Target, coiled-coil domain-containing protein 115 from Syrphini (possibly a single domain of it): MPQKLTCEDYKHLSLAEVHEHLDDLHLELLSLVEQLVQCKVTIEKVTNEGRINCAKARYIQGQTTVGISKLPTEESQEFNALVRVEQIKSESPCADKEFQLKRYPIDKEAGFIDPIRWFGVLVPRPLQITKEKFQSSLELVIEAANIQVQMDSIMVSIKKLKEQKSFLNKLAIK

Starting design, a 75-residue minibinder: GEEGERLRRLLRNPRFKDILSRLAELAEEHGLERLFKELIEALERAADEDSDDDVDDVIHRFIDIFARDFGLSSQ

The predicted pose of the binder on its target:
Amino acid sequence: MPQKLTCEDYKHLSLAEVHEHLDDLHLELLSLVEQLVQCKVTIEKVTNEGRINCAKARYIQGQTTVGISKLPTEESQEFNALVRVEQIKSESPCADKEFQLKRYPIDKEAGFIDPIRWFGVLVPRPLQITKEKFQSSLELVIEAANIQVQMDSIMVSIKKLKEQKSFLNKLAIK
Amino acid sequence: GEEGERLRRLLRNPRFKDILSRLAELAEEHGLERLFKELIEALERAADEDSDDDVDDVIHRFIDIFARDFGLSSQ
Repeated sequence: MPQKLTCEDYKHLSLAEVHEHLDDLHLELLSLVEQLVQCKVTIEKVTNEGRINCAKARYIQGQTTVGISKLPTEESQEFNALVRVEQIKSESPCADKEFQLKRYPIDKEAGFIDPIRWFGVLVPRPLQITKEKFQSSLELVIEAANIQVQMDSIMVSIKKLKEQKSFLNKLAIK
Repeated sequence: GEEGERLRRLLRNPRFKDILSRLAELAEEHGLERLFKELIEALERAADEDSDDDVDDVIHRFIDIFARDFGLSSQ
């Protein structure tokens, strides 16, 4: 978790306190780097499993039933997505934004259609697994994005504390 | 000097060691163990040589190189 140091608190810190907060922020930044790498590795694994199962579904049902032409594209914007990524203000003082998944109920008349229905009535097991893996990868992508926002915020705090460190060092040298 | 002593204290910090251990495991899983060892040795060398380098800049360079090696700086 990032430190709860607000931007205005750093001006009242002694040099020793500035050093301590800088050390804590670097430790947190390293922890977030670990989390981001783990998240991206997991995305790769889950995506690969999805691709394998999609290939199995295409083999079972034939390519015209399950294929890229049946998947939504950005050019298929004539329908509303059941899952969207929304940006909200973060509750953390270290970050000023956060991304969340928003899920909409299935409502055909409002354009919210279950995307698995695009592949036909009968849904083979590998296609259900594909859907599950794709959903999981989307959740992980959101997690990675939020980690990156936290890292960016921590780097801003580090920059401000380094400025205060420089100021205090100049005062001590006199 | 004082920056060098701060870096040496940080390298002995139990939380820092724990994170480095987990990063080492991650590097081993991805065939980057030698590179990670080189990064650790560079950190330790900076601490031992009592460099004038700003500790905050040394740590940021370590983080940047590690992240780059895992491809976090995407194309």

The site was a helical surface of the target. Leu27, Leu29, Leu30, Val33, Leu36, Val37 and Val41 formed a nonpolar strip, bordered by His26, Asp23 and Glu34, with Lys162 and Lys165 near one end. The binder met it with its first, second and fourth helices and nearby loop residues. Every structure and outcome here was computed, so each verdict reflects a prediction of the interface and not a laboratory measurement.

The first variant put threonine in place of the binder's Leu23, and it came out behind in the prediction. Leucine, on the second helix, had packed against the target's Glu34, which threonine only grazed. The binder's Ile19 also lost contact with the target's Leu27. Threonine was probably too short to fill the space, and the starting design remained the running best.

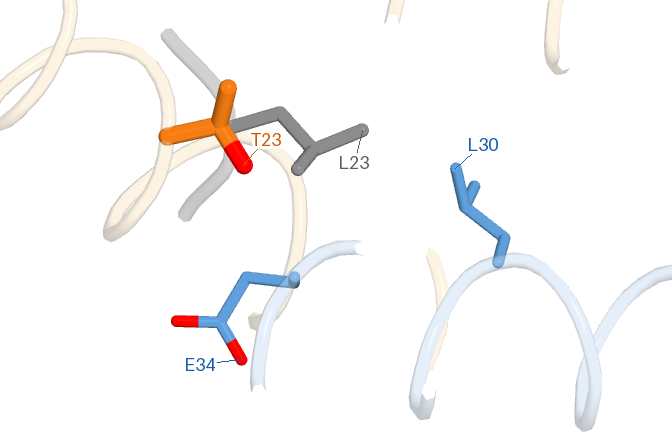
Threonine (orange) in place of the binder's Leu23 (gray), with the target's Leu30 and Glu34 in blue. Throughout, dashed lines are the polar contacts of just the one model drawn; the text goes by what most predictions agree on, which may be fewer bonds.

With asparagine in place of the binder's His30, farther along that helix, the prediction was essentially unchanged. Histidine had rested on the target's Val41, and the smaller amide hardly reached it, while the binder's Leu26 picked up contact with the target's Glu34. The histidine contact seemed to contribute little, and the edit was not kept.

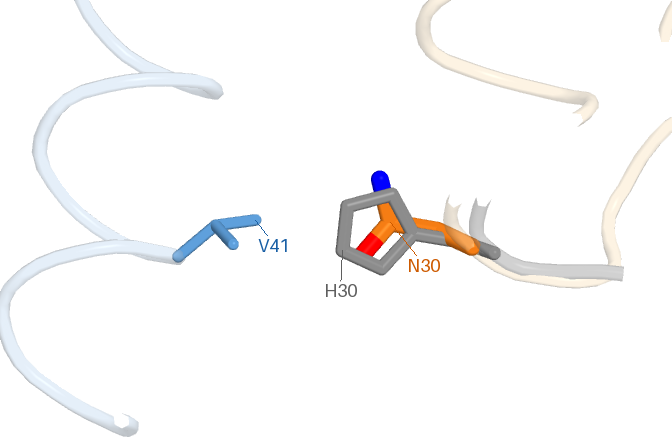
Asparagine in place of the binder's His30, beside the target's Val41.

Threonine in place of Ile59, on the binder's fourth helix, made the modelled interaction much weaker. Isoleucine had packed on the target's His26, whereas threonine lay against Leu29 and the whole binder shifted. Its Asp54 lost a salt bridge to the target's Lys165, and its Asp56 left the target's Leu22. Both side chains are beta-branched, so isoleucine's extra nonpolar bulk probably helped hold the binder in position. The running best stayed as it was.

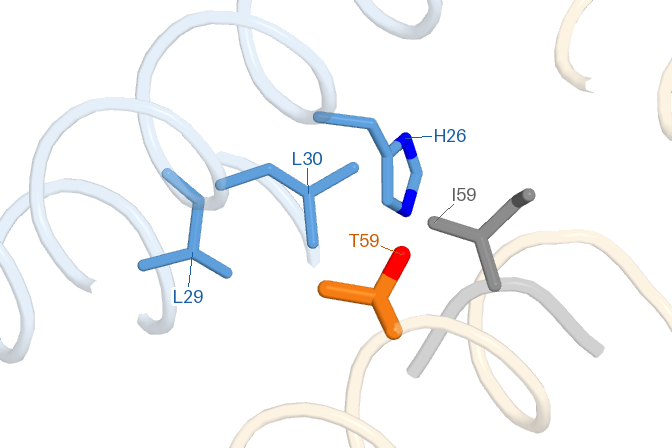
Threonine in place of the binder's Ile59, with the target's His26, Leu29 and Leu30.

The next variant put methionine in place of the binder's Leu10, His30, His60 and Asp64, and the modelled interface improved. Met10 kept leucine's contacts with the target's Asp23 and Leu27, and Met30 reached the target's Val37 as well as Val41. On the fourth helix, neither His60 nor Asp64 had touched the target consistently. Met60 now packed on the target's Leu29 and Ile158, and Met64 brushed Leu29 and Met155. Long, flexible, nonpolar side chains plausibly widened the buried surface, although no single edit could be credited. This variant became the running best.

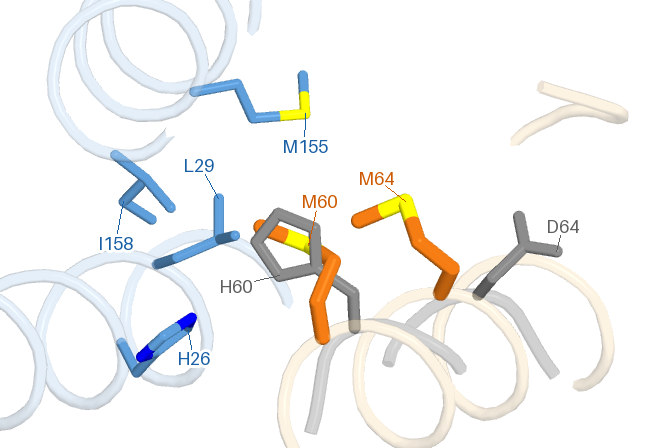
Methionine in place of the binder's His60 and Asp64, with the target's His26, Leu29, Met155 and Ile158.

Aspartate in place of the binder's Glu2 and Arg15, threonine in place of Arg9 and leucine in place of Asp54 were together computed to be unfavorable. The first-helix edits, at positions 2 and 9, gave up faint contacts with the target's His19 and Asp23. Asp15 still packed on the target's Leu27, but it lost arginine's salt bridge to Glu28 and brought a negative charge to an acidic region. Leu54, in a loop, could not form aspartate's salt bridge to the target's Lys165. The lost charge pairing was a likely cause, though the edits were not separated, and none was retained.

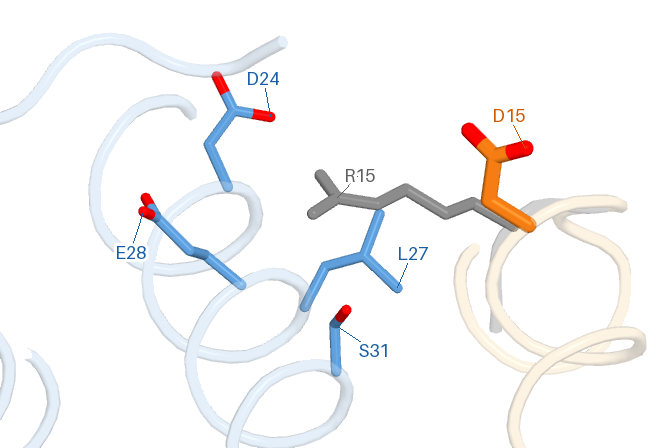
Aspartate in place of the binder's Arg15, with the target's Asp24, Leu27, Glu28 and Ser31.

Threonine in place of the binder's Ile19 left the modelled interaction about as strong as before. Isoleucine, on the second helix, had packed on the target's Leu30 and Ser31, and threonine packed on Leu30 and Glu34. This partly polar setting apparently accepted a hydroxyl group, in contrast to the same substitution at position 59. The running best kept its isoleucine.

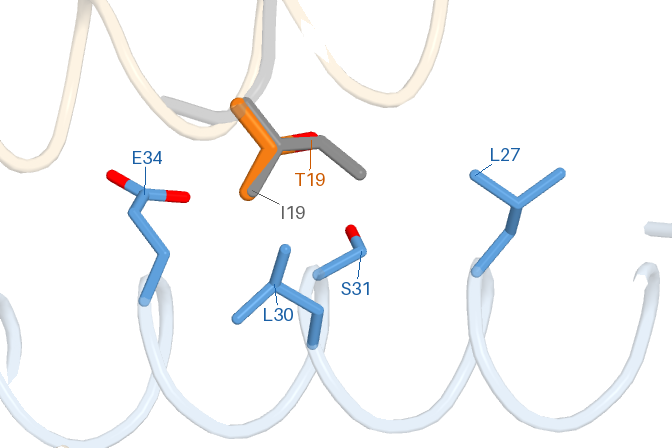
Threonine in place of the binder's Ile19, with the target's Leu27, Leu30, Ser31 and Glu34.

Methionine in place of Ala67, on the binder's fourth helix, came out level in the prediction. Alanine had only skimmed the target's Val33, while methionine packed on both Val33 and Met151. However, the binder's Ile63 lost the target's His26 and Leu30, and its Phe70 lost the target's Val37. New packing may simply have displaced old, and the edit was set aside.

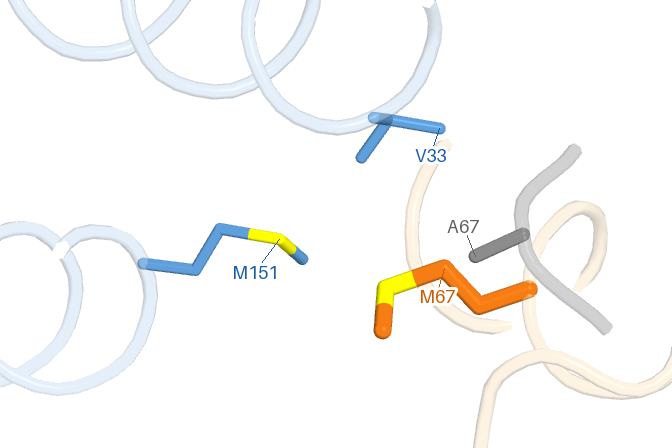
Methionine in place of the binder's Ala67, with the target's Val33 and Met151.

Arginine in place of the binder's Met30 was computed to be neutral. It kept the contact with the target's Val41, gave up Val37 and formed a salt bridge with Glu44. Meanwhile the binder's Leu26 came away from the target's Val37 and Gln38. A salt bridge at the rim may have done no more than offset the lost packing, so methionine stayed.

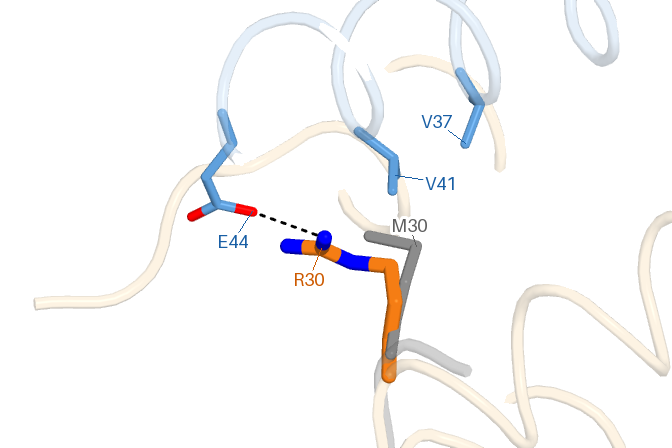
Arginine in place of the binder's Met30, with the target's Val37, Val41 and Glu44.

With leucine in place of Phe66, on the binder's fourth helix, the modelled interaction got stronger. In the running best, phenylalanine had no consistent contact with the target, and leucine only lightly touched the target's Leu30 and Val33. Elsewhere, the binder's Ile19 gained the target's Glu34, and its Leu23 lost the target's Leu30. These small changes did not explain the gain, though a smaller side chain may have let the helices settle more comfortably. The edit was carried into the new running best.

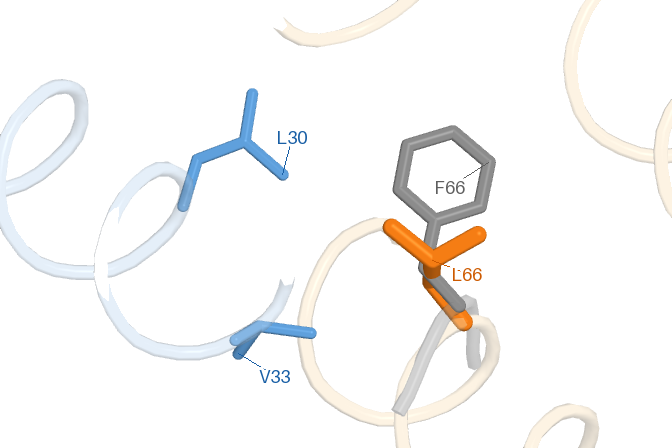
Leucine in place of the binder's Phe66, with the target's Leu30 and Val33.

Another variant combined histidine in place of the binder's Arg6, tyrosine in place of Arg15, proline in place of Arg22 and tryptophan in place of Met30. The modelled interface deteriorated sharply, and the binder could no longer be placed reliably. Arg6 had hydrogen-bonded to the backbone of the target's His19 and paired with Asp23. Arg15 and Arg22 had paired with the target's Glu28 and Glu34, and Met30 had packed on its Val41. Removing the arginines took positive charge away from an acidic surface, and proline, which lacks a backbone NH, may have disrupted the second helix. The blame could not be assigned to one edit, and all were discarded.

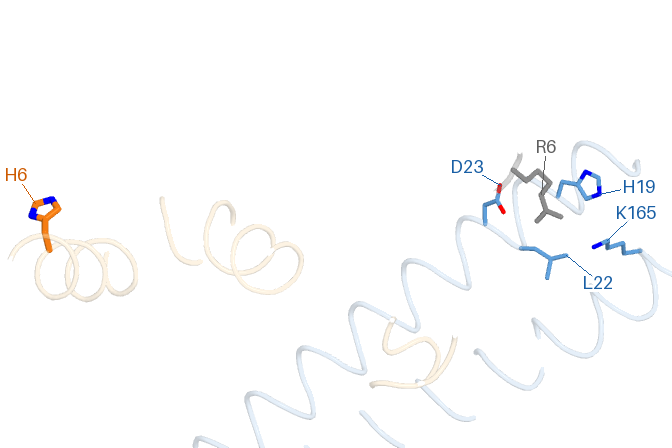
Histidine in place of the binder's Arg6, with the variant laid onto the earlier design's pose and the target's His19, Leu22, Asp23 and Lys165 drawn.

Isoleucine in place of Leu72, in the binder's terminal loop, made no appreciable difference to the prediction. Both isomers packed on the target's Val33, Leu36, Val37 and Lys40, which suggested that this patch accepted either branching pattern. Leucine was retained.

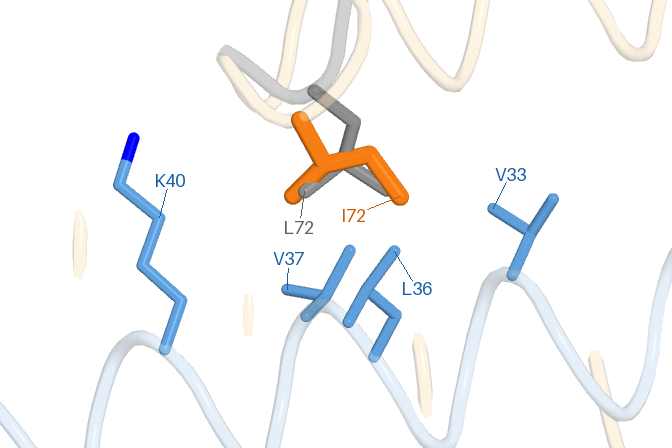
Isoleucine in place of the binder's Leu72, with the target's Val33, Leu36, Val37 and Lys40.

Serine in place of the binder's Gly1, methionine in place of Phe16 and Ala67, and threonine in place of Ile19 together left the modelled interface no better or worse. Position 1 still made no lasting contact. Met16 covered the target's Leu27 and Leu30 as phenylalanine had, and Thr19 kept Leu30 and Glu34 but lost Ser31. Met67 reached the target's Val33, Met151 and Met155, while the binder's Ile63 again lost the target's His26 and Leu30. Gains and losses seemed to cancel, and the running best was unchanged.

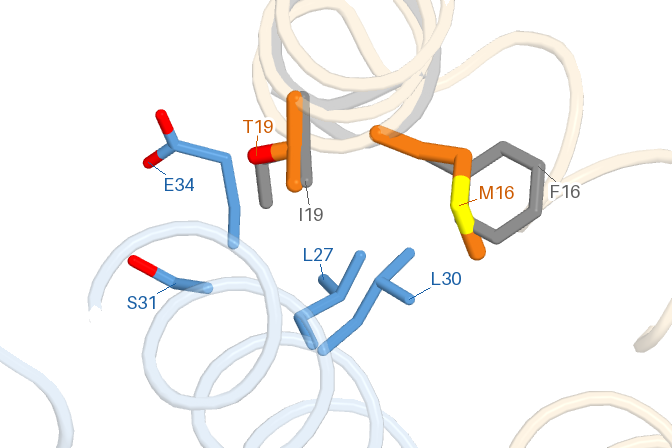
Threonine in place of the binder's Ile19 and methionine in place of Phe16, with the target's Leu27, Leu30, Ser31 and Glu34.

Threonine in place of the binder's Ile19 was then tried alone on the design carrying Leu66, and it came out even in the prediction. It held the target's Leu30 and Glu34 and let go of Ser31. The binder's Asn13 and Leu20 gained contacts with the target's Leu27 and Leu30 respectively, while its Glu3 and Arg15 lost their salt bridges. Position 19 again appeared tolerant, but the edit was not adopted.

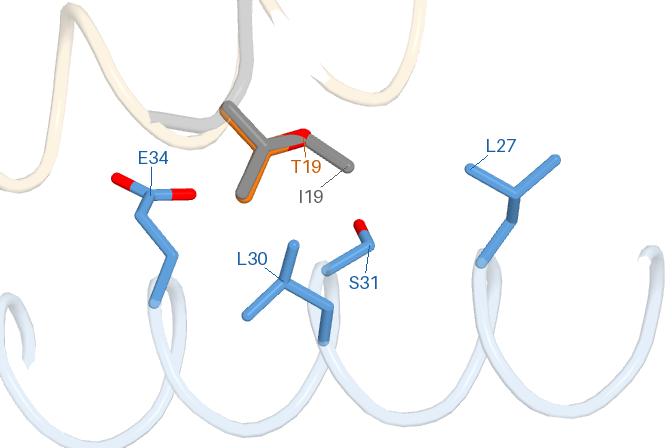
Threonine in place of the binder's Ile19, shown against the target's Leu27, Leu30, Ser31 and Glu34.

The modelled interaction held steady with leucine in place of Ile63, on the binder's fourth helix. Leucine made the same contacts with the target's His26, Leu29 and Leu30, so a nonpolar side chain of this size seemed sufficient. Isoleucine stayed in the running best.

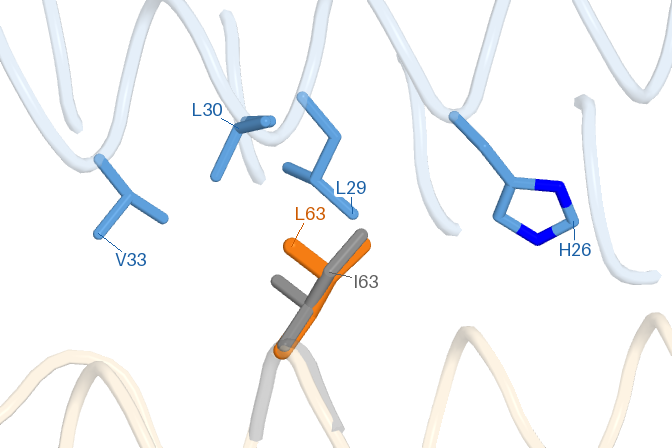
Leucine in place of the binder's Ile63, with the target's His26, Leu29, Leu30 and Val33.

Lysine in place of the binder's Arg15 and Arg22, histidine in place of Leu23 and aspartate in place of Glu29 were jointly computed to have little effect. The lysines kept their packing on the target's Leu27 and Glu34 but lost the salt bridges, and the shorter Asp29 no longer paired with the target's Lys45. His23, however, packed on the target's Leu30, Val33 and Glu34 and hydrogen-bonded to the backbone of Leu30. Larger than the threonine tried there earlier, it may have made up for those losses. These edits were not kept.

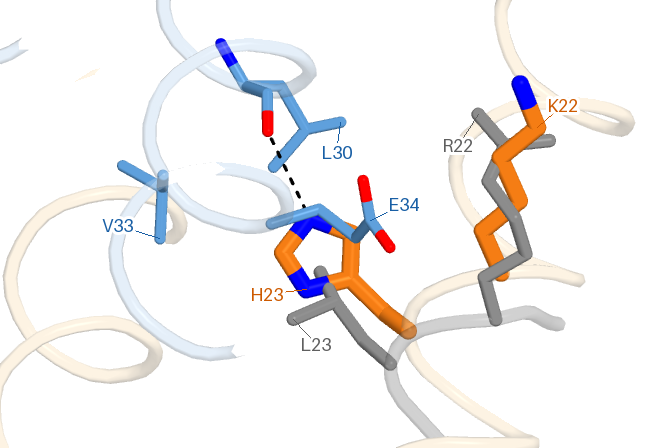
Histidine in place of the binder's Leu23 and lysine in place of Arg22, with the target's Leu30, Val33 and Glu34.

The best design overall carried Met10, Met30, Met60, Met64 and Leu66. It came out far ahead of the starting design in the prediction, with a confidently modelled interface.

Final design: GEEGERLRRMLRNPRFKDILSRLAELAEEMGLERLFKELIEALERAADEDSDDDVDDVIMRFIMILARDFGLSSQ

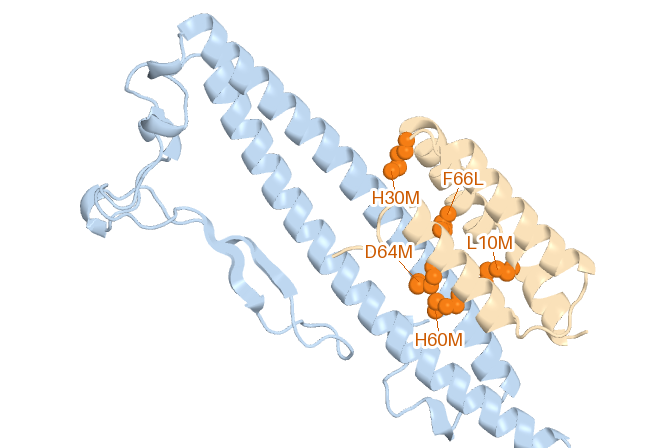
The whole final complex, with the target in pale blue, the binder in pale orange and the side chains that differ from the start as orange spheres.

The predictions favored broad nonpolar coverage of the target's strip from His26 to Val41. The clearest requirement was the binder's Ile59 against the target's His26, supported by isoleucine or leucine at binder position 63. Phe16, Leu26, Phe70 and a branched aliphatic residue at 72 completed the binder's cover. Methionines at 60 and 64, part of a favorable group of edits, extended it to the target's Ile158 and Met155. Binder position 66 did better with leucine than phenylalanine, and position 23 appeared to need more reach than threonine offered. Positions 19 and 30 tolerated polar residues.

Around that core, the favored design matched charges: the binder's Arg6, Arg15 and Arg22 faced the target's Asp23, Glu28 and Glu34, and its Glu3, Asp54, Asp56 and Asp57 faced the target's Lys162 and Lys165. Some of these salt bridges could be lost without a net penalty. The predictions argued against threonine at binder positions 23 and 59 and, less certainly because the edits came in groups, against replacing several charged partners with uncharged or opposite ones or placing proline within the second helix.